# Interface swaps in an antibody Fv against a cyclophilin-like domain

The starting design is an antibody Fv modelled against a cyclophilin-like domain-containing protein, with loops from both of its chains spread over a patch of target strands and loops.

Target sequence: MQDIRQIRILCQETEIIYTLNDSQAATELYNQLPLEVPVENFSHNEKIFYPLESLDTSDAPLASGGSGILAYYAPWQDVVLFYDDFQANSALFALGTCTAGETEIAALHGTIRIEKVVE

Starting design: VH: EVQLLESGGGLVQPGGSLRLSCAASGFTVSSYTMSWVRQAPGKGLEWVSSIKGNSGRIYYADSVKGRFTISRDNSKNTLYLQMNSLRAEDTAVYYCARVYSQGVEGPHYYDVWGQGTTVTVSS VL: QAVLTQPASLSASPGASASLTCTLRSGISVGYNIIYWYQQKPGSPPQYLLRYDSDSNKQQGSGVPSRFSGSKDASANAGILLISGLQSEDEADYYCMIFLNRRFVFGGGTKLTVL

Predicted structure:
Amino acid sequence: MQDIRQIRILCQETEIIYTLNDSQAATELYNQLPLEVPVENFSHNEKIFYPLESLDTSDAPLASGGSGILAYYAPWQDVVLFYDDFQANSALFALGTCTAGETEIAALHGTIRIEKVVE
Amino acid sequence: EVQLLESGGGLVQPGGSLRLSCAASGFTVSSYTMSWVRQAPGKGLEWVSSIKGNSGRIYYADSVKGRFTISRDNSKNTLYLQMNSLRAEDTAVYYCARVYSQGVEGPHYYDVWGQGTTVTVSS
Amino acid sequence: QAVLTQPASLSASPGASASLTCTLRSGISVGYNIIYWYQQKPGSPPQYLLRYDSDSNKQQGSGVPSRFSGSKDASANAGILLISGLQSEDEADYYCMIFLNRRFVFGGGTKLTVL
């Protein structure tokens, strides 16, 4: 079992930390960092961004839970940052969970910077 | 009442151009992903292009990429398809269709269709 | 190869059941896709019928009779539209669709004849 991989989302003064799971999809997202991309709000429960390349979900668990789940929706090929409850489905895969700054997810706007968390 | 009405179809020679329009009523076109879907005579449905609601991101089928341009004019609540370099295989009824979605991660299906406009490409 | 394959035609008697298949190409799992179904009658645009993801995540379109239902056959890598108690008005073309890689992908359609 392996290294704990964390990423940070930066937006002005806001910092949000996610711990990634061990899936290939999460690994591929991690290997695309750093990213500087627009974040979009959709509905009342999610922020989204588009990675540079699609993610391989072949070994990823399906996403479940609610606020603080980091997911990948394969049909749109976007990463989803949930800040409220959501309905699971077979095309929505888990990438990780928020471990700091969960209450700030809903306030993300504009361009965000996504980086590996390193010492 | 939600309605979509296509226009601008007609007969055109190979290599020609046409511009299709889709007037929307009963909803705001920029709030929904909108698509063009075509159906050649006696054939099945083929997705042509989409413009994603709010963000305006645009996607094309490989068969039309570089030749067709989807756009919308939000002040007129109208979707367009500019078709250039037309080929015989572009002959079809062209439908304008609205995508229902509830969240990005939710279901995505066509809940409203227009009646279609016919494009015929022949010499 | 086609992403979704449907038989071109199917016939069944009034009152019987028809099972319409939508087979996904090798490398695309039915287990990871919501399967959408549309009905099209001659001279009309398609109409949404229903979708099936799982027994806990499915939906009937507005006004669609309960005798229409969806399912998946994982061993065949296929979506299934079941129409029970067939009526003459069920004679139509039926299309499956998936939303994949930012594309709305249709099957070739099945013409259902009720005779």

Numbering is sequential along each chain and follows no antibody scheme. Binder residues are marked heavy or light, and unmarked residues belong to the target.

Heavy K52, Y59, V104 and H108 and light F99 and R102 surround the target's W76. CDR-H3 also reaches Y73, F82 and L92, heavy R57 forms a salt bridge with E40, and light G31 and D53 hydrogen-bond to S90.

All structures and outcomes here come from computation, not from experiment. Each trial applies its swaps to the best design so far, the incumbent, and is compared with it.

## Trial 1: heavy Y59A + light D53L + light N101Q

Heavy Y59 in CDR-H2 rests against W76, light D53 in CDR-L2 hydrogen-bonds to S90, and light N101 in CDR-L3 bonds to Q77 and the P75 backbone. The variant is predicted to bind far more weakly and is dropped. It cannot be placed reliably on the target. Losing a ring beside W76 or a polar partner for S90 could hurt, but no swap can be blamed individually.

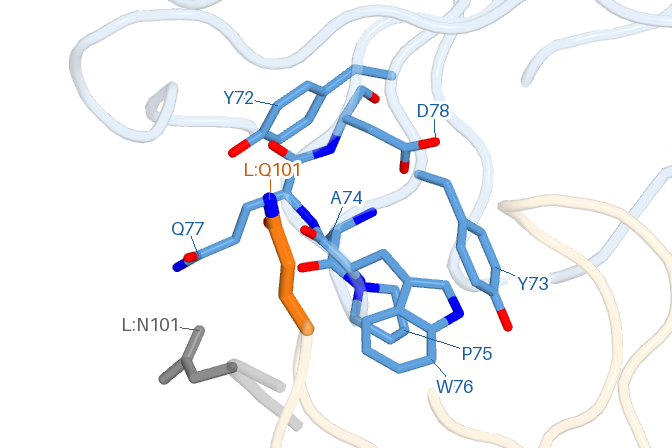
Light N101Q near P75, W76 and Q77, with the variant laid onto the incumbent's pose (old side chain gray, new one orange, target residues blue). These views use one predicted model apiece and draw its polar contacts as dashes; a bond that most other predictions lack is treated as absent in the text.

## Trial 2: heavy V104F

Heavy V104 in CDR-H3 sits among F42, E46, I48 and W76. Phenylalanine here is predicted to diminish binding sharply, so valine stays. No dependable binding geometry emerges, possibly because the ring is too large for the space.

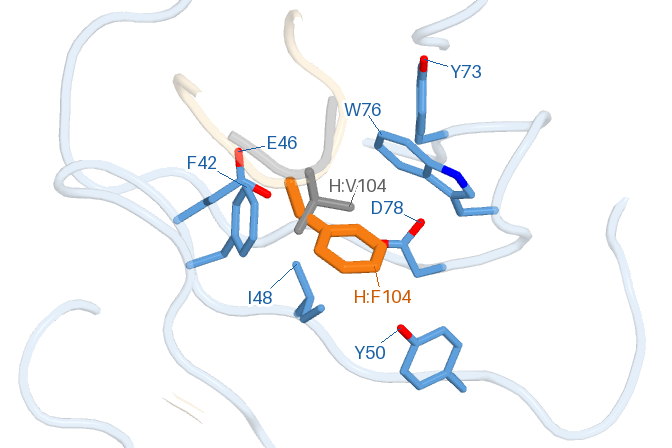
Heavy V104F among F42, E46, I48 and W76.

## Trial 3: heavy K52H + heavy H108L + light R102I

The original residues all touch W76. Heavy K52 in CDR-H2 also hydrogen-bonds to Y50, heavy H108 in CDR-H3 to W76, and light R102 in CDR-L3 to P75, W76 and Q77. This combination is expected to be a much weaker binder, and the incumbent stands. The new contacts are uncertain, though disturbing several sides of W76 at once is a plausible cause.

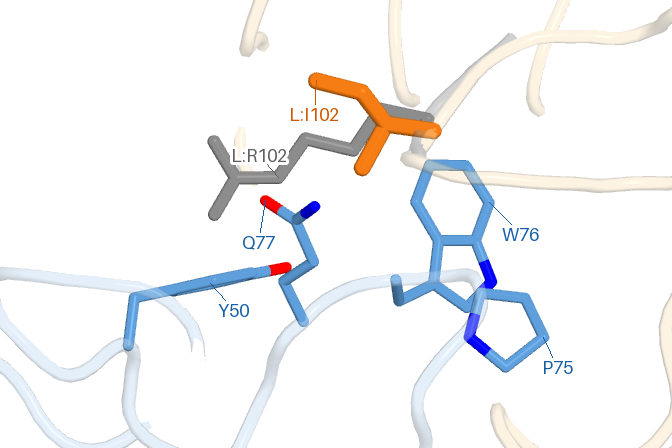
Light R102I beside Y50, P75, W76 and Q77.

## Trial 4: light F99L

Light F99 in CDR-L3 lies against P75 and W76. With leucine, the design is predicted to bind more tightly and becomes the incumbent.

Leucine keeps the same partners, and the changes appear in CDR-H3. Heavy V104 reaches Y73 and V80, heavy E105 hydrogen-bonds to N45, and heavy G106 loses its backbone bond to Y73. The smaller hydrophobic side chain may give the neighbouring loop room to settle.

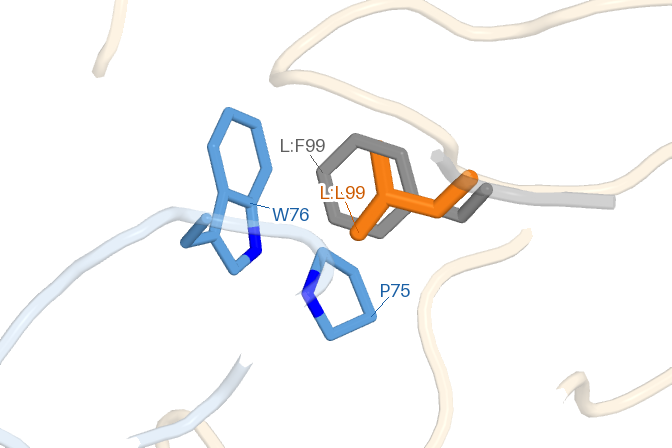
Light F99L next to P75 and W76.

## Trial 5: light Y32G

Light Y32 in CDR-L1 leans on F93. Removing its side chain leaves predicted binding about the same, and the swap is not kept. Glycine only grazes S90 and A91, which suggests that the aromatic contact contributes little.

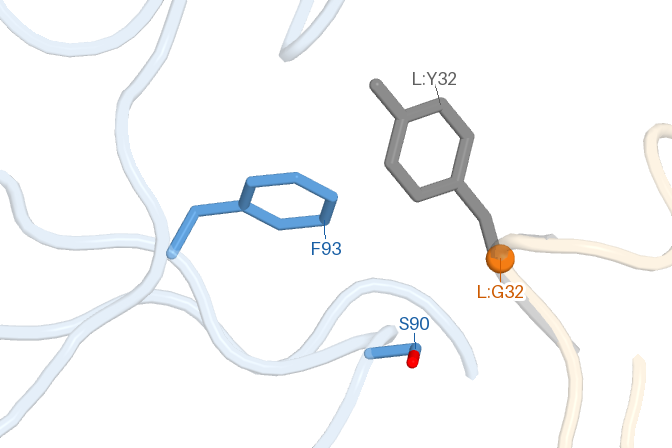
Light Y32G with S90 and F93.

## Trial 6: heavy E105T

Heavy E105 in CDR-H3 touches Y73, F82 and L92 and hydrogen-bonds to N45 and N89, with its negative charge close to that of E46. Threonine is predicted to boost binding and is carried forward.

Heavy T105 gives up N45 but retains the other partners, adds V80, and makes side-chain and backbone hydrogen bonds with E46. Heavy G106 regains its bond to Y73, while heavy V104 loses packing against E46, Y73 and V80. The likely benefit is that a hydroxyl replaces a repelling charge, while the methyl group suits the hydrophobic surroundings.

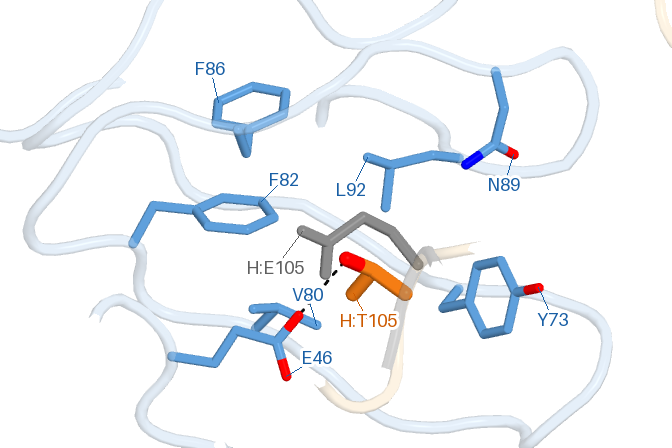
Heavy E105T amid E46, Y73, V80, F82, N89 and L92.

## Trial 7: heavy T105Q

Heavy T105 now bonds to E46 and N89 and nestles against Y73, V80, F82 and L92. The glutamine variant is expected to be a weaker binder, so threonine remains. Glutamine makes only glancing contacts, including with E46, F82 and N89, although heavy V104 picks up E46 and heavy H108 picks up Y73. Being neutral and polar is apparently not enough, and the site seems to prefer a short side chain.

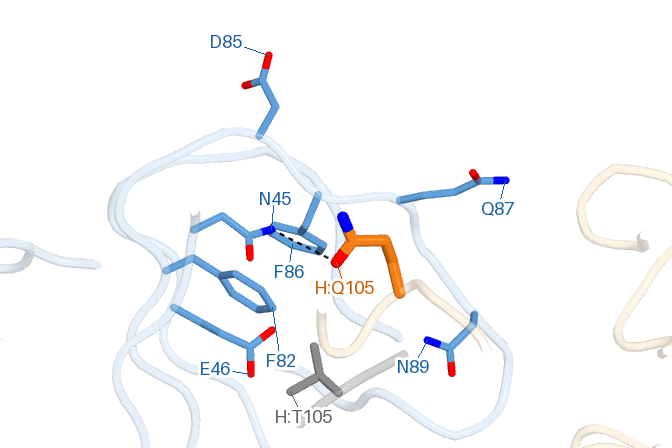
Heavy T105Q near N45, E46, F82 and N89, with the old binder laid onto the new pose.

## Trial 8: heavy K52E

Heavy K52 hydrogen-bonds to Y50 and lies along W76. Reversing its charge is predicted to diminish binding, and lysine is retained. Glutamate bonds to W76 in place of Y50, and light R102 comes against Y50. Meanwhile, heavy Y59 loses its contact with W76 and heavy H108 its hydrogen bond there. The carboxylate may compete for the indole NH and unsettle the residues around it.

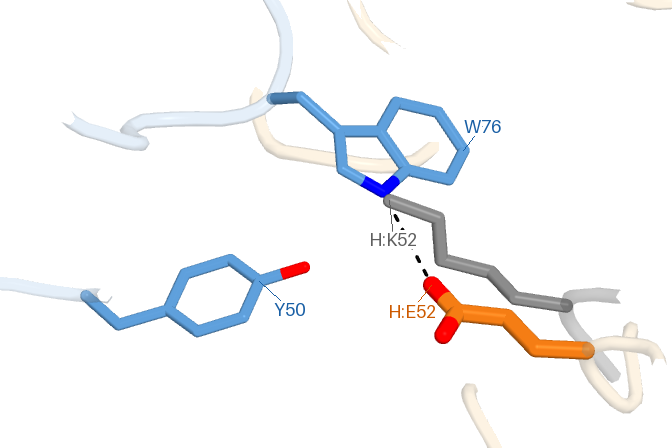
Heavy K52E alongside Y50 and W76.

## Trial 9: heavy Q102K

Heavy Q102 in CDR-H3 just brushes E46. With lysine, the design is predicted to bind about as tightly, and the incumbent is unchanged. The new side chain only skims S43 and E46 and forms no salt bridge, which may be why the opposite charge brings no gain.

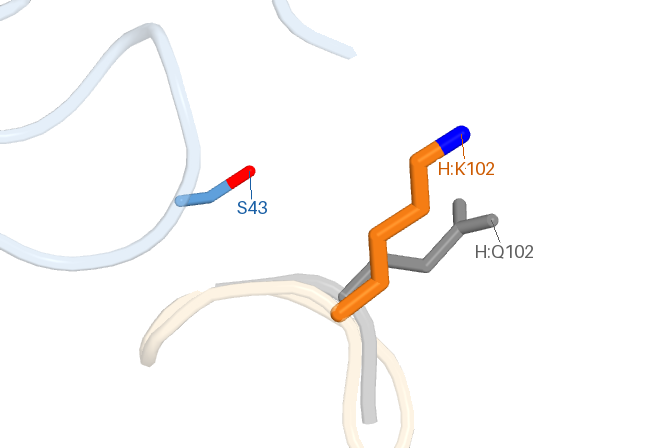
Heavy Q102K near S43.

## Trial 10: light N33H

Light N33 in CDR-L1 has only faint contact with S90. Histidine makes no appreciable difference to predicted binding and is not adopted. Its contact with S90 is just as faint, consistent with a position on the rim of the interface.

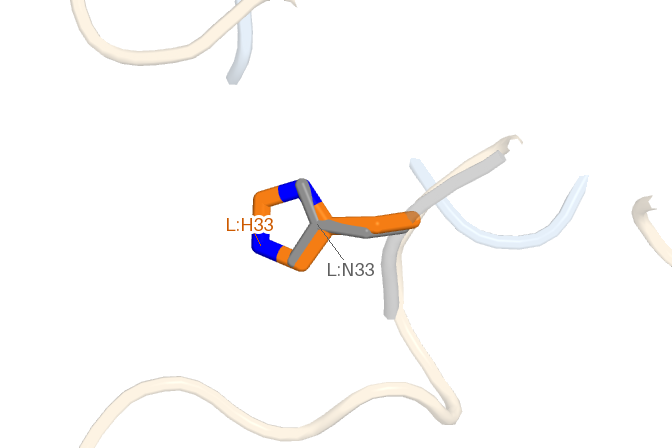
Light N33H, with no target residue near enough to draw.

## Trial 11: heavy G103N + heavy V104Y + heavy G106H

In CDR-H3, heavy G103 lightly brushes F42, S43 and E46. Heavy V104 touches F42 and W76 and has a backbone bond to E46, while heavy G106 has one to Y73. Together the swaps are predicted to diminish binding, and none is kept.

Heavy N103 bonds to S43 and H44, heavy Y104 moves to Q87, and heavy H106 meets Y73 and N89. Other contacts appear too, but heavy T105 loses V80, F82 and its bond to N89. The added bulk probably shifts the loop out of its hydrophobic seat, though the swaps' separate effects are unknown.

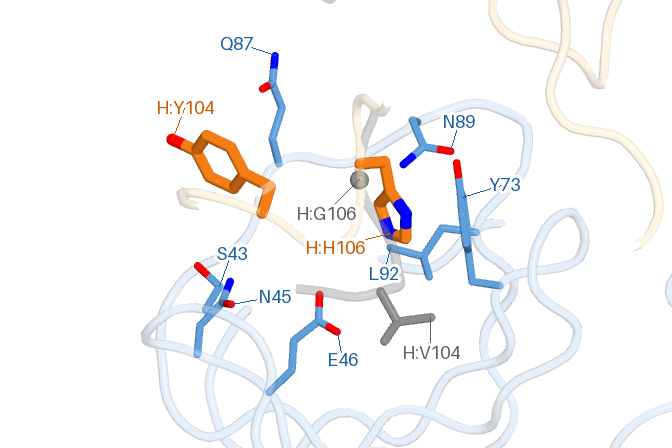
Heavy V104Y + heavy G106H near E46, Y73, Q87 and N89, with the old binder laid onto the new pose.

## Trial 12: heavy N54I

Heavy N54 in CDR-H2 scarcely reaches F42. The isoleucine variant is expected to be a comparable binder, so the incumbent holds. Isoleucine finds no lasting contact with the target and presumably sits too far out to make use of the F42 ring.

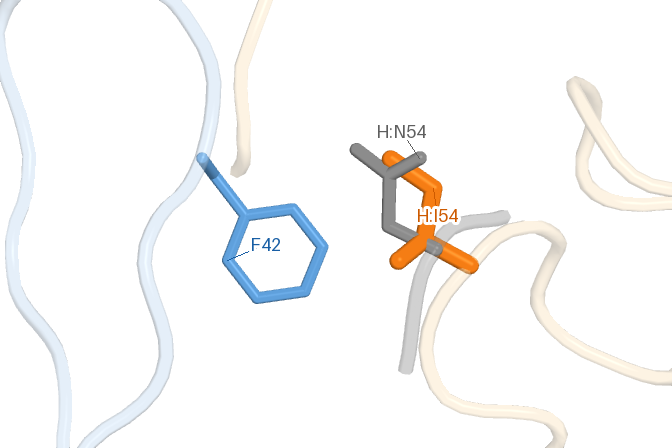
Heavy N54I near F42.

## Trial 13: heavy V104P

Heavy V104 contacts F42 and W76, and its backbone hydrogen-bonds to E46. The proline variant is predicted to bind more weakly and is set aside. Proline touches F42 and E46 but not W76, and the backbone bonds to E46 disappear both here and at heavy T105. Its missing amide hydrogen and constrained backbone are likely reasons.

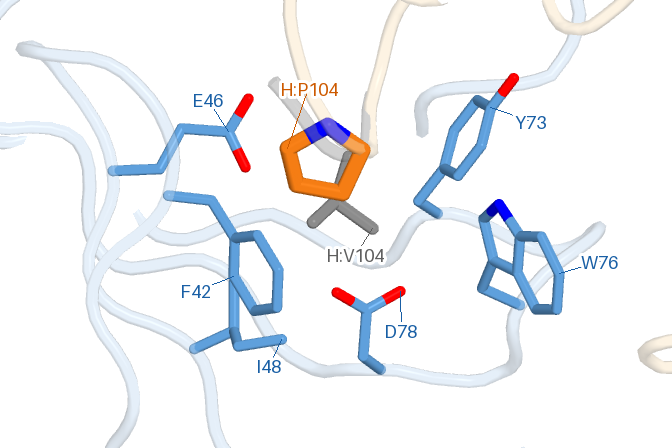
Heavy V104P with F42, E46, I48 and W76.

## Trial 14: heavy G53Q + light Y32N + light L100H

Heavy G53 in CDR-H2 grazes F42, light Y32 rests on F93, and light L100 in CDR-L3 hardly meets P75. The resulting design is expected to be a stronger binder and takes over as the incumbent.

Heavy Q53 lies against F42, and nearby heavy S55 gains a hydrogen bond to E40. Light N32 keeps F93 while bonding to the S90 backbone. Light H100 stays marginal, and light N101 loses its backbone bond with P75. The added contacts in CDR-H2 and CDR-L1 could explain the gain, but no swap is tested alone.

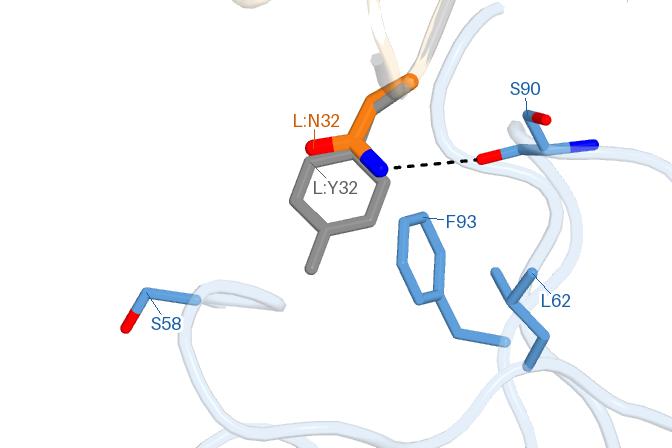
Light Y32N beside S90 and F93.

## Trial 15: heavy H108I

Heavy H108 touches Y73 and W76 and hydrogen-bonds to the latter. Isoleucine is predicted to diminish binding, so histidine stays. Only the nonpolar contact with W76 survives. Heavy T105 also loses packing against E46 and V80, and heavy S55 its bond to E40, although light D53 gains N89. Histidine probably fits because it combines a flat ring with hydrogen bonding.

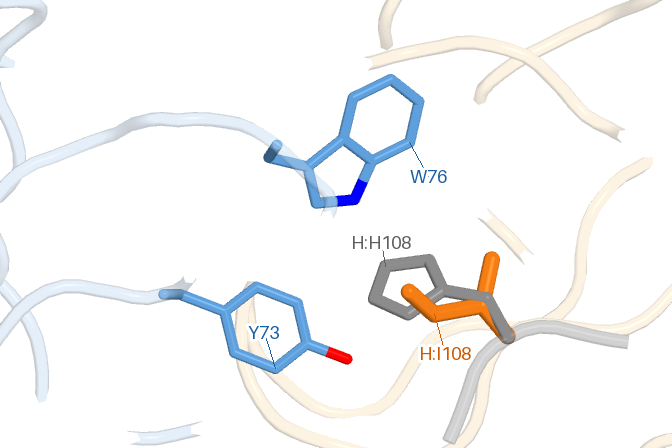
Heavy H108I next to Y73 and W76.

## Trial 16: light R102T

Light R102 touches and hydrogen-bonds to W76 and Q77, and its backbone pairs with that of P75. Predicted binding is essentially unchanged with threonine, and the incumbent remains.

Threonine preserves the backbone pairing and the packing but not the other hydrogen bonds. The salt bridge from heavy R57 to E40 and the bond from light N32 to S90 also lapse. These polar contacts may be worth little because water can replace them.

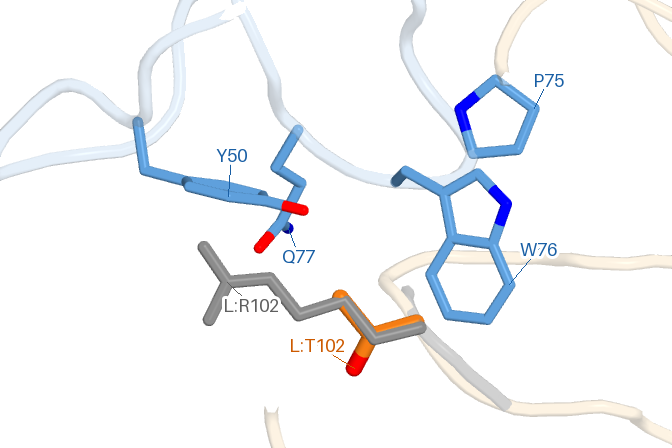
Light R102T near Y50, P75, W76 and Q77.

## The best design

The design from trial 14 ranks highest and is predicted to bind far more tightly than the start, with a confidently modelled interface. It carries heavy G53Q + heavy E105T + light Y32N + light F99L + light L100H.

Final design: VH: EVQLLESGGGLVQPGGSLRLSCAASGFTVSSYTMSWVRQAPGKGLEWVSSIKQNSGRIYYADSVKGRFTISRDNSKNTLYLQMNSLRAEDTAVYYCARVYSQGVTGPHYYDVWGQGTTVTVSS VL: QAVLTQPASLSASPGASASLTCTLRSGISVGNNIIYWYQQKPGSPPQYLLRYDSDSNKQQGSGVPSRFSGSKDASANAGILLISGLQSEDEADYYCMILHNRRFVFGGGTKLTVL

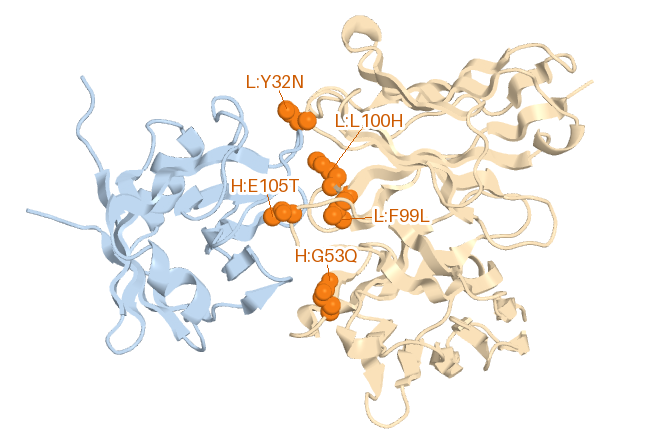
The whole final complex, with the target pale blue, the binder pale orange and the side chains that differ from the start as orange spheres.

## What this target wants from a binder

The predictions favor a compact CDR-H3 tip. Heavy position 104 suits a small hydrophobic residue with a free backbone NH, such as valine, against F42 and W76. Heavy position 105 suits threonine, which can bond to E46 while fitting against Y73, V80, F82 and L92.

Around W76, they favor lysine at heavy 52, a hydrogen-bonding ring at heavy 108, and leucine over phenylalanine at light 99. Heavy Q53 with light N32 and H100 is supported only as a set. Heavy Y59 and light D53 are prudent to keep, though neither is tested alone. Heavy positions 54 and 102 and light positions 32, 33 and 102 tolerate the single swaps tried.

For predicted binding, the things to avoid are acidic side chains at heavy 52 or 105, a long side chain at heavy 105, an aliphatic one at heavy 108, and proline or a large ring at heavy 104.